# Nanobody mutations at the surface of an AfsR/SARP family regulator

The nanobody covered a polar, arginine-rich helical surface of its target, together with a neighbouring strand and loop. The target was an AfsR/SARP family transcriptional regulator from Streptomyces, possibly a single domain of the full protein. All structures here were modelled, and every effect on binding is a prediction rather than a measurement.

Target sequence: MRFGVLGPLAVWTADGEPVPIPGAKVRALLAHLLVEPGRAVSVGRLVDELWGAALPDDPGNTLQGKVSQLRRALERAEPGGRELVVSGAGASGYLLRTGPGAVDAGRF

Starting nanobody sequence: QVQLVESGGGLVQVGGSLRLSCVVSGSFNSTYYMGWYRQAPGKRREMVADIDGSGSTMYAGSVKGRFTISRDNAKKTSYLQMNNVKPEDTGVYYCRLESFLGYWGQGTQVTVSS

The two are predicted to dock like this:
């Protein structure tokens, strides 16, 4: 699976088919995980970036729901796609596991 | 502490039906996705189906139209109804609770015989 962040957020299967990521919050979640692929982004940071001052009642649980929505979207596009979104060690946050050259920003 | 216990596995004839159950003990949040995965000998574990807290489902293409996932939040249980089973459905079936840490059951064997 490949990701483009140098323009509008874009996702492709290994075969080059576009992957729809439904929902503005789910797309924003993916974009934040793509800033540093393979490095965990904390729950607190993701909550702040996604909601700012307009926090939901249970931000950690609401974020977990968006993570599950992202995982489902990736799995629907390509078997095993859900495994790209990983819970970080010690319950510290989430990371996106990508292969070499999978993200266009990482080429520069 | 959370534990998942699968039941209902066993031997089933080609074209037959089998129903798997997975009961969660301990802490349960009904907003978490519940899922079923399977692993055939020598193959990687693959997703079969999942169901979100509102009842919306997703299926692997190989089982769509034959398998139905459902959940009963009051009983902390997910079900996998397997109809019109095929030899390729043989494997160990695992349930999953998609919390932050993620929990797996120990697996239940399903064997499809001709």

Residues are numbered sequentially along each chain, without an antibody numbering scheme. At the start, Asn29 and Thr31 in the binder's CDR1 hydrogen bonded to target Asn61, while CDR2 gathered around target Arg72. CDR3 reached from the helical surface to the strand and loop, and framework residues Tyr37 and Met47 met target Arg82 and Glu75, respectively. Each design was made from and compared with the template, meaning the best design up to that point.

## Phenylalanine 100 to leucine

Computationally, the binder carrying phenylalanine 100 to leucine bound far less favorably than the template. In CDR3, Phe100 had lain against target Ser87, Ala91, Gly93 and Tyr94, with a backbone hydrogen bond to Ser87. The leucine variant could not be placed reliably on the target, so the flat ring may have been an important anchor in this template.

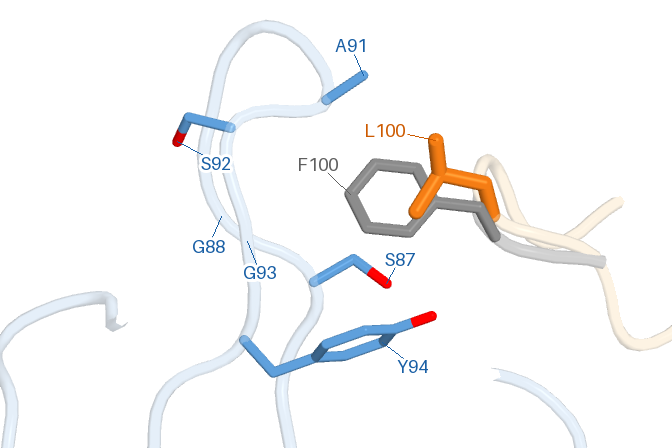
Phenylalanine 100 to leucine overlaid on the earlier pose, with the old side chain gray, the new one orange, and target residues including Ser87, Ala91 and Tyr94 blue. Dashes in these pictures mark polar contacts in a single prediction; some don't hold up in repeat predictions, and the text doesn't count them.

## Asparagine 29 to serine

Against the template, asparagine 29 to serine likely lost on predicted binding, and by a wide margin. Asn29 in CDR1 had hydrogen bonded to target Asn61, and the variant had no dependable pose. Serine can also form hydrogen bonds, but it was perhaps too short to reach.

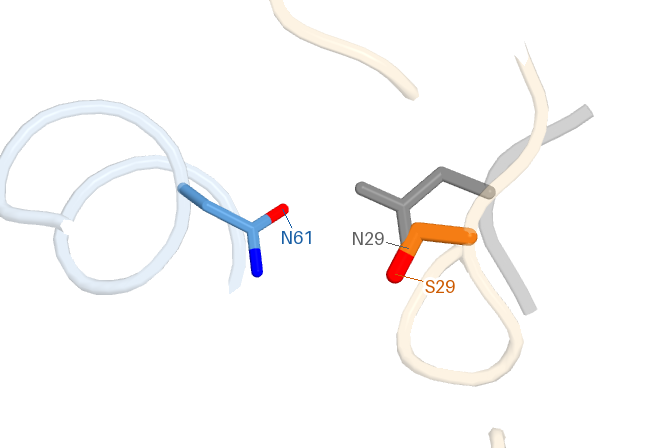
Asparagine 29 to serine beside target Asn61.

## Glutamate 98 to serine

Predicted affinity following glutamate 98 to serine turned out much lower. Glu98 in CDR3 had formed a salt bridge with target Arg82, a hydrogen bond to Ser68 and a backbone hydrogen bond to Gln64. No convincing complex emerged with serine, probably because it lacked the reach and negative charge suited to this basic surface.

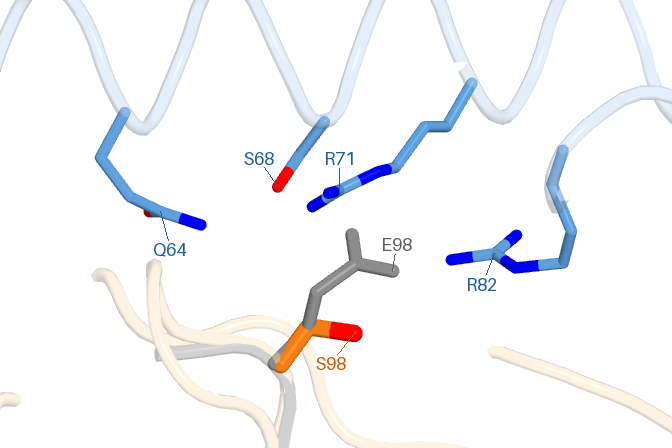
Glutamate 98 to serine overlaid on the earlier pose, with target Gln64, Ser68, Arg71 and Arg82.

## Serine 56 to leucine

For serine 56 to leucine, the model expected binding to fall sharply. Ser56 in CDR2 had held target Arg72 through backbone and side-chain hydrogen bonds. The variant's placement was uncertain, but trading a hydroxyl for a bulky hydrocarbon plausibly disturbed the polar surroundings of that arginine.

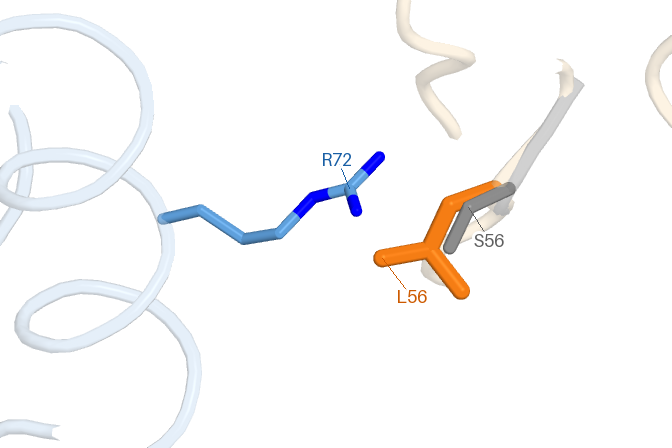
Serine 56 to leucine overlaid on the earlier pose, next to target Arg72.

## Tyrosine 33 to asparagine

Computationally, the design with tyrosine 33 to asparagine bound much more poorly than the template. Tyr33 in CDR1 had rested against target Ser68 and Arg72, and without it the model settled on no clear arrangement. An aromatic ring offers arginine a broad face to lie along, which a small amide presumably could not supply.

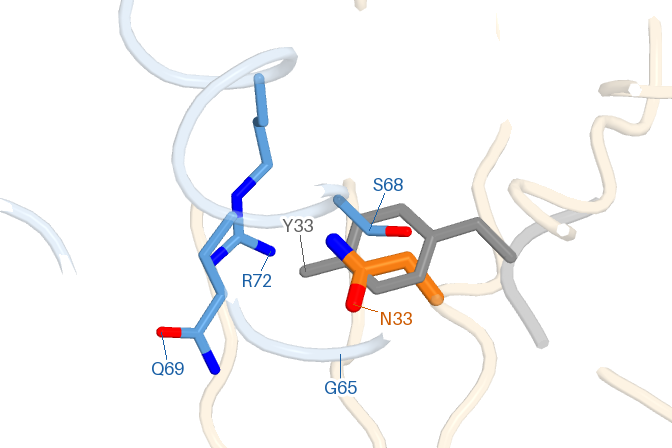
Tyrosine 33 to asparagine with target Ser68, Gln69 and Arg72.

## Threonine 31 to tyrosine and phenylalanine 100 to histidine

Against the template, threonine 31 to tyrosine with phenylalanine 100 to histidine was predicted to lose heavily on binding. Thr31 had hydrogen bonded to target Asn61, and Phe100 had covered the patch around target Tyr94. No trustworthy pose was found. Extra bulk in CDR1, a more polar ring in CDR3, or both could have been responsible.

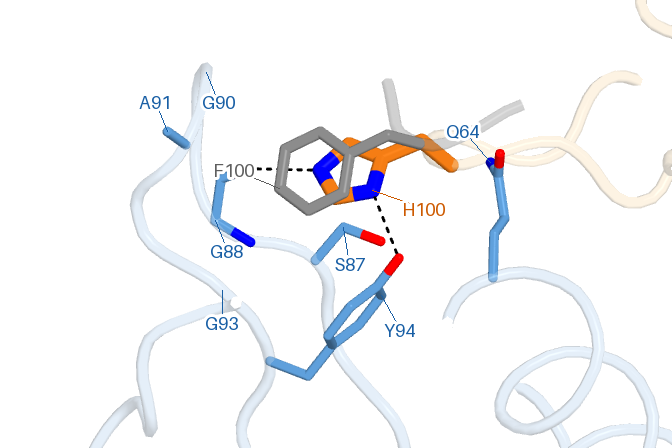
Phenylalanine 100 to histidine near target Gln64, Ser87, Ala91 and Tyr94.

## Serine 99 to alanine

Modelled affinity following serine 99 to alanine turned out higher. Ser99 in CDR3 had only grazed target Gln64, whereas Ala99 made a backbone hydrogen bond to it. Elsewhere, binder Asp52 gained close contact with target Arg72. A methyl group cannot hydrogen bond, so alanine probably helped by letting the loop's main chain sit better. This design became the template.

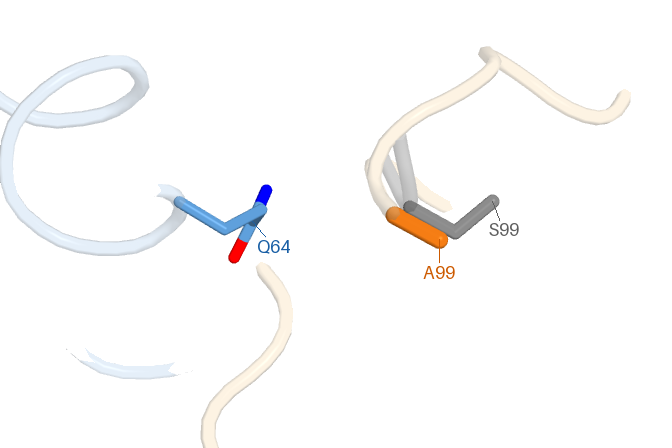
Serine 99 to alanine beside target Gln64.

## Phenylalanine 100 to valine

For phenylalanine 100 to valine, the model expected binding to fall. Valine kept contact with target Ala91 but gave up Ser87, Gly93 and Tyr94. Binder Leu101 came to rest on target Gly90 and Ala91, while CDR1 lost the hydrogen bond from Asn29 to target Asn61 and the contact of Tyr32 with target Gln64. The smaller side chain seemed unable to span the patch, and the template kept phenylalanine.

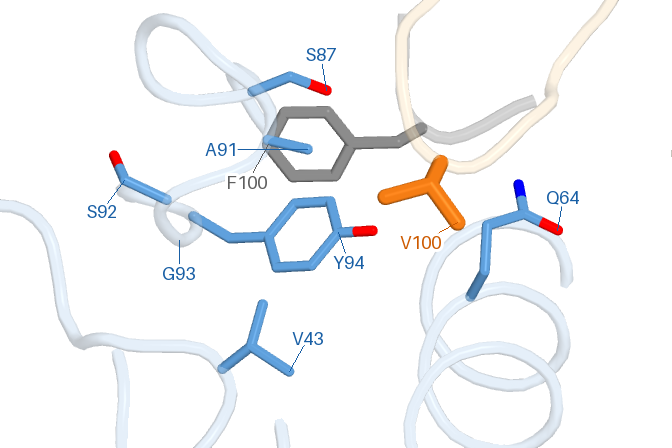
Phenylalanine 100 to valine with target Ser87, Ala91, Gly93 and Tyr94.

## Tyrosine 33 to threonine and aspartate 52 to leucine

Computationally, the binder carrying tyrosine 33 to threonine and aspartate 52 to leucine bound far worse than the template. Both original residues had engaged target Arg72, Tyr33 through packing and Asp52 in CDR2 through packing and a salt bridge. The variant lacked a credible pose. A weakened hold on that arginine was a likely cause, though the two mutations' shares could not be separated.

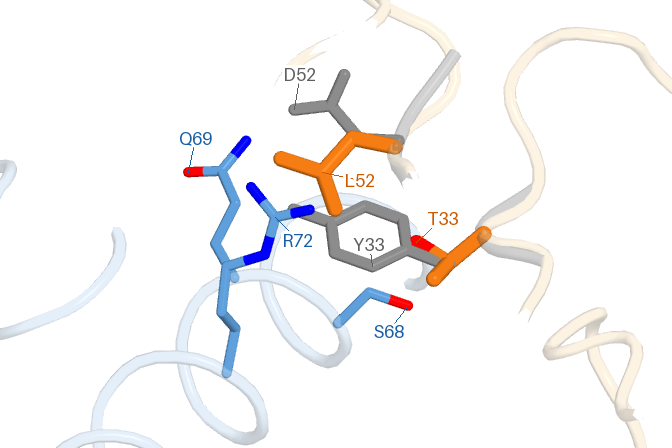
Tyrosine 33 to threonine and aspartate 52 to leucine overlaid on the earlier pose, with target Ser68, Gln69 and Arg72.

## Tyrosine 33 to histidine

Against the template, tyrosine 33 to histidine likely lost a great deal of computed binding strength. Tyrosine's fit against target Ser68 and Arg72 gave way to a poorly defined complex. Histidine is aromatic but smaller and more polar, which suggested that a ring alone was not enough here.

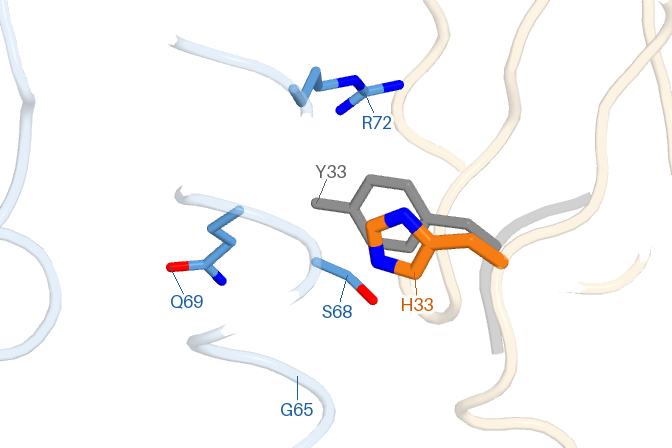
Tyrosine 33 to histidine with target Gly65, Ser68, Gln69 and Arg72.

## Tyrosine 32 to serine and methionine 58 to tryptophan

Predicted affinity following tyrosine 32 to serine and methionine 58 to tryptophan came out far lower. Tyr32 in CDR1 had leaned on target Gln64, and Met58 in CDR2 had lain across target Arg72, Glu75 and Arg76. The model could not position the variant with confidence. Serine may have left a gap, or the rigid tryptophan may have crowded the helix.

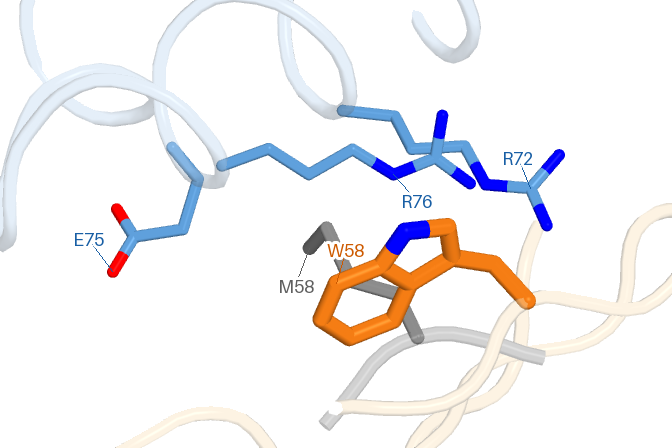
Methionine 58 to tryptophan with target Arg72, Glu75 and Arg76.

## Threonine 31 to serine and isoleucine 51 to glutamate

For threonine 31 to serine with isoleucine 51 to glutamate, the model expected binding to drop steeply. There was no reliable pose, and the old contacts explained little: serine could in principle keep the hydrogen bond to target Asn61, and Ile51 in CDR2 had hardly met target Arg72. This isoleucine usually faces a nanobody's core, so a buried charge was one possible cause.

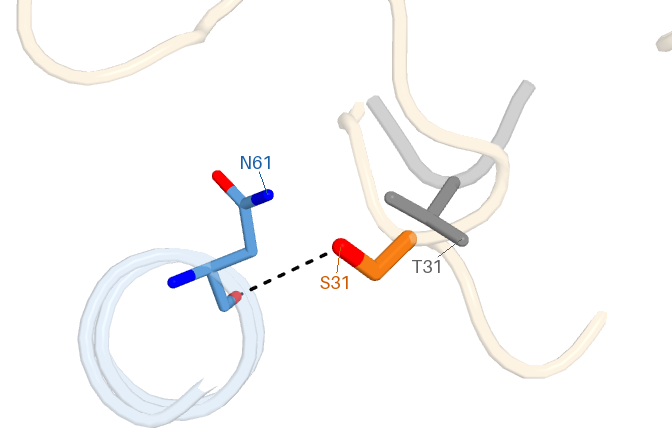
Threonine 31 to serine beside target Asn61.

## Tyrosine 32 to asparagine

Computationally, the binder carrying tyrosine 32 to asparagine bound comparably to the template. The ring's packing against target Gln64 was replaced by a hydrogen bond to the same residue. Glutamine offers both a short hydrocarbon stem and a polar tip, and the exchange appeared roughly even. The template kept Tyr32.

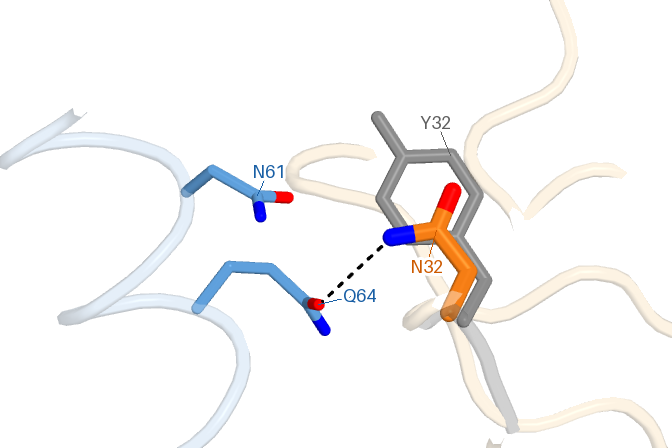
Tyrosine 32 to asparagine with target Asn61 and Gln64.

## Tyrosine 33 to alanine and isoleucine 51 to valine

Against the template, tyrosine 33 to alanine with isoleucine 51 to valine was expected to lose badly on binding. Alanine removed the ring that had met target Ser68 and Arg72, valine trimmed a residue at the margin of the interface, and no well-supported complex resulted. The earlier losses at position 33 pointed to the missing tyrosine, although valine was not tested alone.

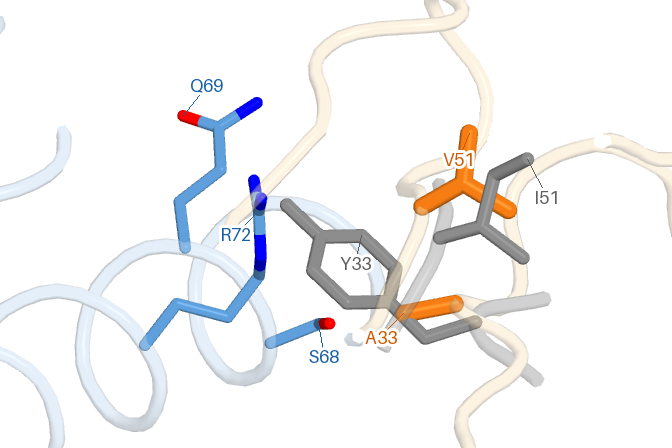
Tyrosine 33 to alanine and isoleucine 51 to valine with target Ser68, Gln69 and Arg72.

## Asparagine 29 to arginine

Computed affinity following asparagine 29 to arginine turned out higher. In place of the hydrogen bond to target Asn61, Arg29 lay against that residue and formed a salt bridge with target Asp58 in the adjoining loop. Binder Phe100 also exchanged its contact with target Ala91 for one with Ser92. Arginine's length and charge probably let it use an acidic site that asparagine and serine could not. Arg29 joined Ala99 in the template.

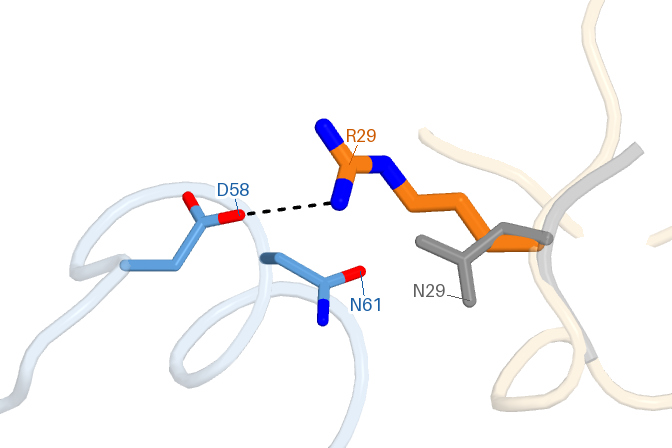
Asparagine 29 to arginine with target Asp58 and Asn61.

## Methionine 58 to leucine

For methionine 58 to leucine, the model expected binding to hold. Leucine covered target Arg72, Glu75 and Arg76 just as methionine had. Either medium-sized hydrophobic residue seemed to suit the hydrocarbon stems of these charged side chains. Met58 stayed in the template.

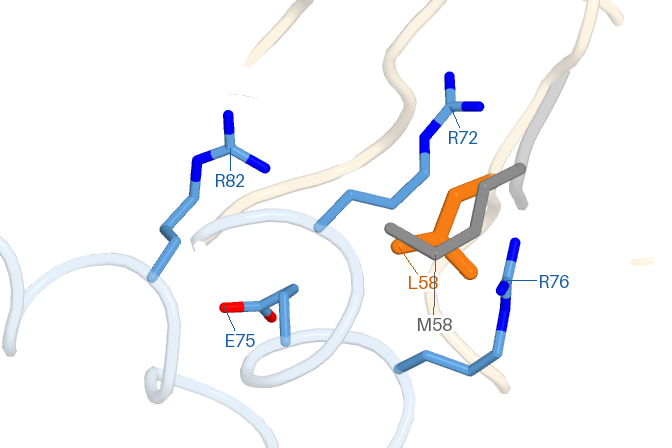
Methionine 58 to leucine with target Arg72, Glu75, Arg76 and Arg82.

## Arginine 29 to leucine and phenylalanine 100 to serine

Computationally, the design with arginine 29 to leucine and phenylalanine 100 to serine bound much less favorably than the template. Leu29 lost the salt bridge with target Asp58 and only brushed Asn61. Ser100 made a backbone hydrogen bond to target Tyr94 but kept neither the ring's packing nor the bond to Ser87.

Binder Leu101 settled on target Gly90 and Ala91, binder Tyr32 left target Gln64, and binder Arg96 came near the similarly charged target Arg71. Both mutations removed contacts, so either could have driven the loss, and neither was kept.

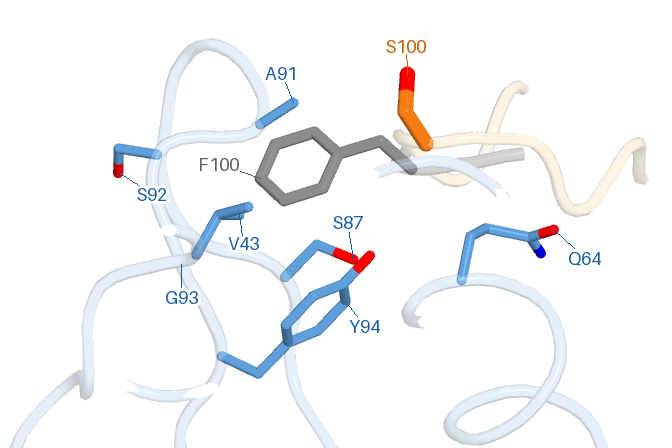
Phenylalanine 100 to serine with target Ser87, Ser92, Gly93 and Tyr94.

## Phenylalanine 100 to leucine and glycine 102 to aspartate

Against the template, phenylalanine 100 to leucine with glycine 102 to aspartate likely won on predicted binding. Gly102 in CDR3 had made no consistent contact, whereas Asp102 formed a salt bridge with target Arg71 and a hydrogen bond to Ser87. Leu100 lay against target Asn61 and Gln64, away from the patch that phenylalanine had occupied.

Binder Tyr32 gained a hydrogen bond to target Asn61, and binder Arg96 gained a salt bridge with target Glu83, though it also approached the positive Arg71. Binder Glu98 lost its packing against target Ser68 but kept the hydrogen bond.

Leucine alone had fared very poorly in the starting design, so aspartate may have supplied an alternative anchor that let the loop rearrange. However, the template had changed since then and aspartate was never tried alone, so the gain could be credited only to the pair. Both mutations were kept.

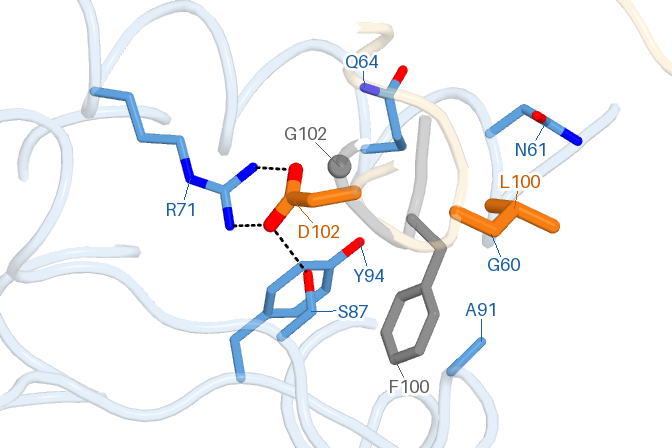
Phenylalanine 100 to leucine and glycine 102 to aspartate with target Asn61, Gln64, Arg71, Ser87 and Tyr94.

## The mutations carried forward

The best design combined asparagine 29 to arginine, serine 99 to alanine, phenylalanine 100 to leucine and glycine 102 to aspartate. Its predicted binding was far better than that of the starting nanobody, and its interface was modelled with moderate confidence.

Final nanobody sequence: QVQLVESGGGLVQVGGSLRLSCVVSGSFRSTYYMGWYRQAPGKRREMVADIDGSGSTMYAGSVKGRFTISRDNAKKTSYLQMNNVKPEDTGVYYCRLEALLDYWGQGTQVTVSS

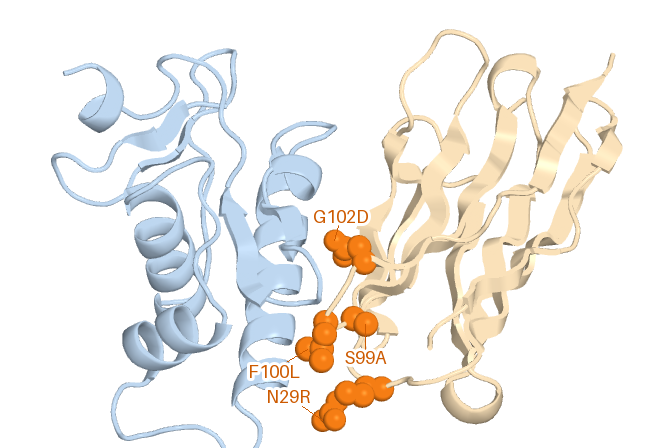
The whole final complex, with the target pale blue, the binder pale orange and the side chains that differ from the start as orange spheres.

## What this target wants from a binder

The predictions favored acidic binder residues facing the target's arginines: Asp50 at Arg72 and Arg82, Asp52 at Arg72, Glu98 at Arg71 and Arg82, and Asp102 at Arg71. Of these, only Glu98 was tested in isolation. Around target Arg72, they also favored tyrosine at binder position 33, a small hydrogen-bonding residue at 56, and methionine or leucine at 58.

Elsewhere on the binder, they preferred a long, positive side chain at 29 to reach target Asp58, and alanine at 99 beside target Gln64. Position 32 accepted either tyrosine or asparagine. Position 100 did best with phenylalanine against the target's strand and loop, except when leucine came together with Asp102.

The predictions argued against shrinking binder Tyr33, putting serine at 29 or 98, placing a bulky hydrophobic residue at 56, or removing the Phe100 ring without giving CDR3 another hold on the target.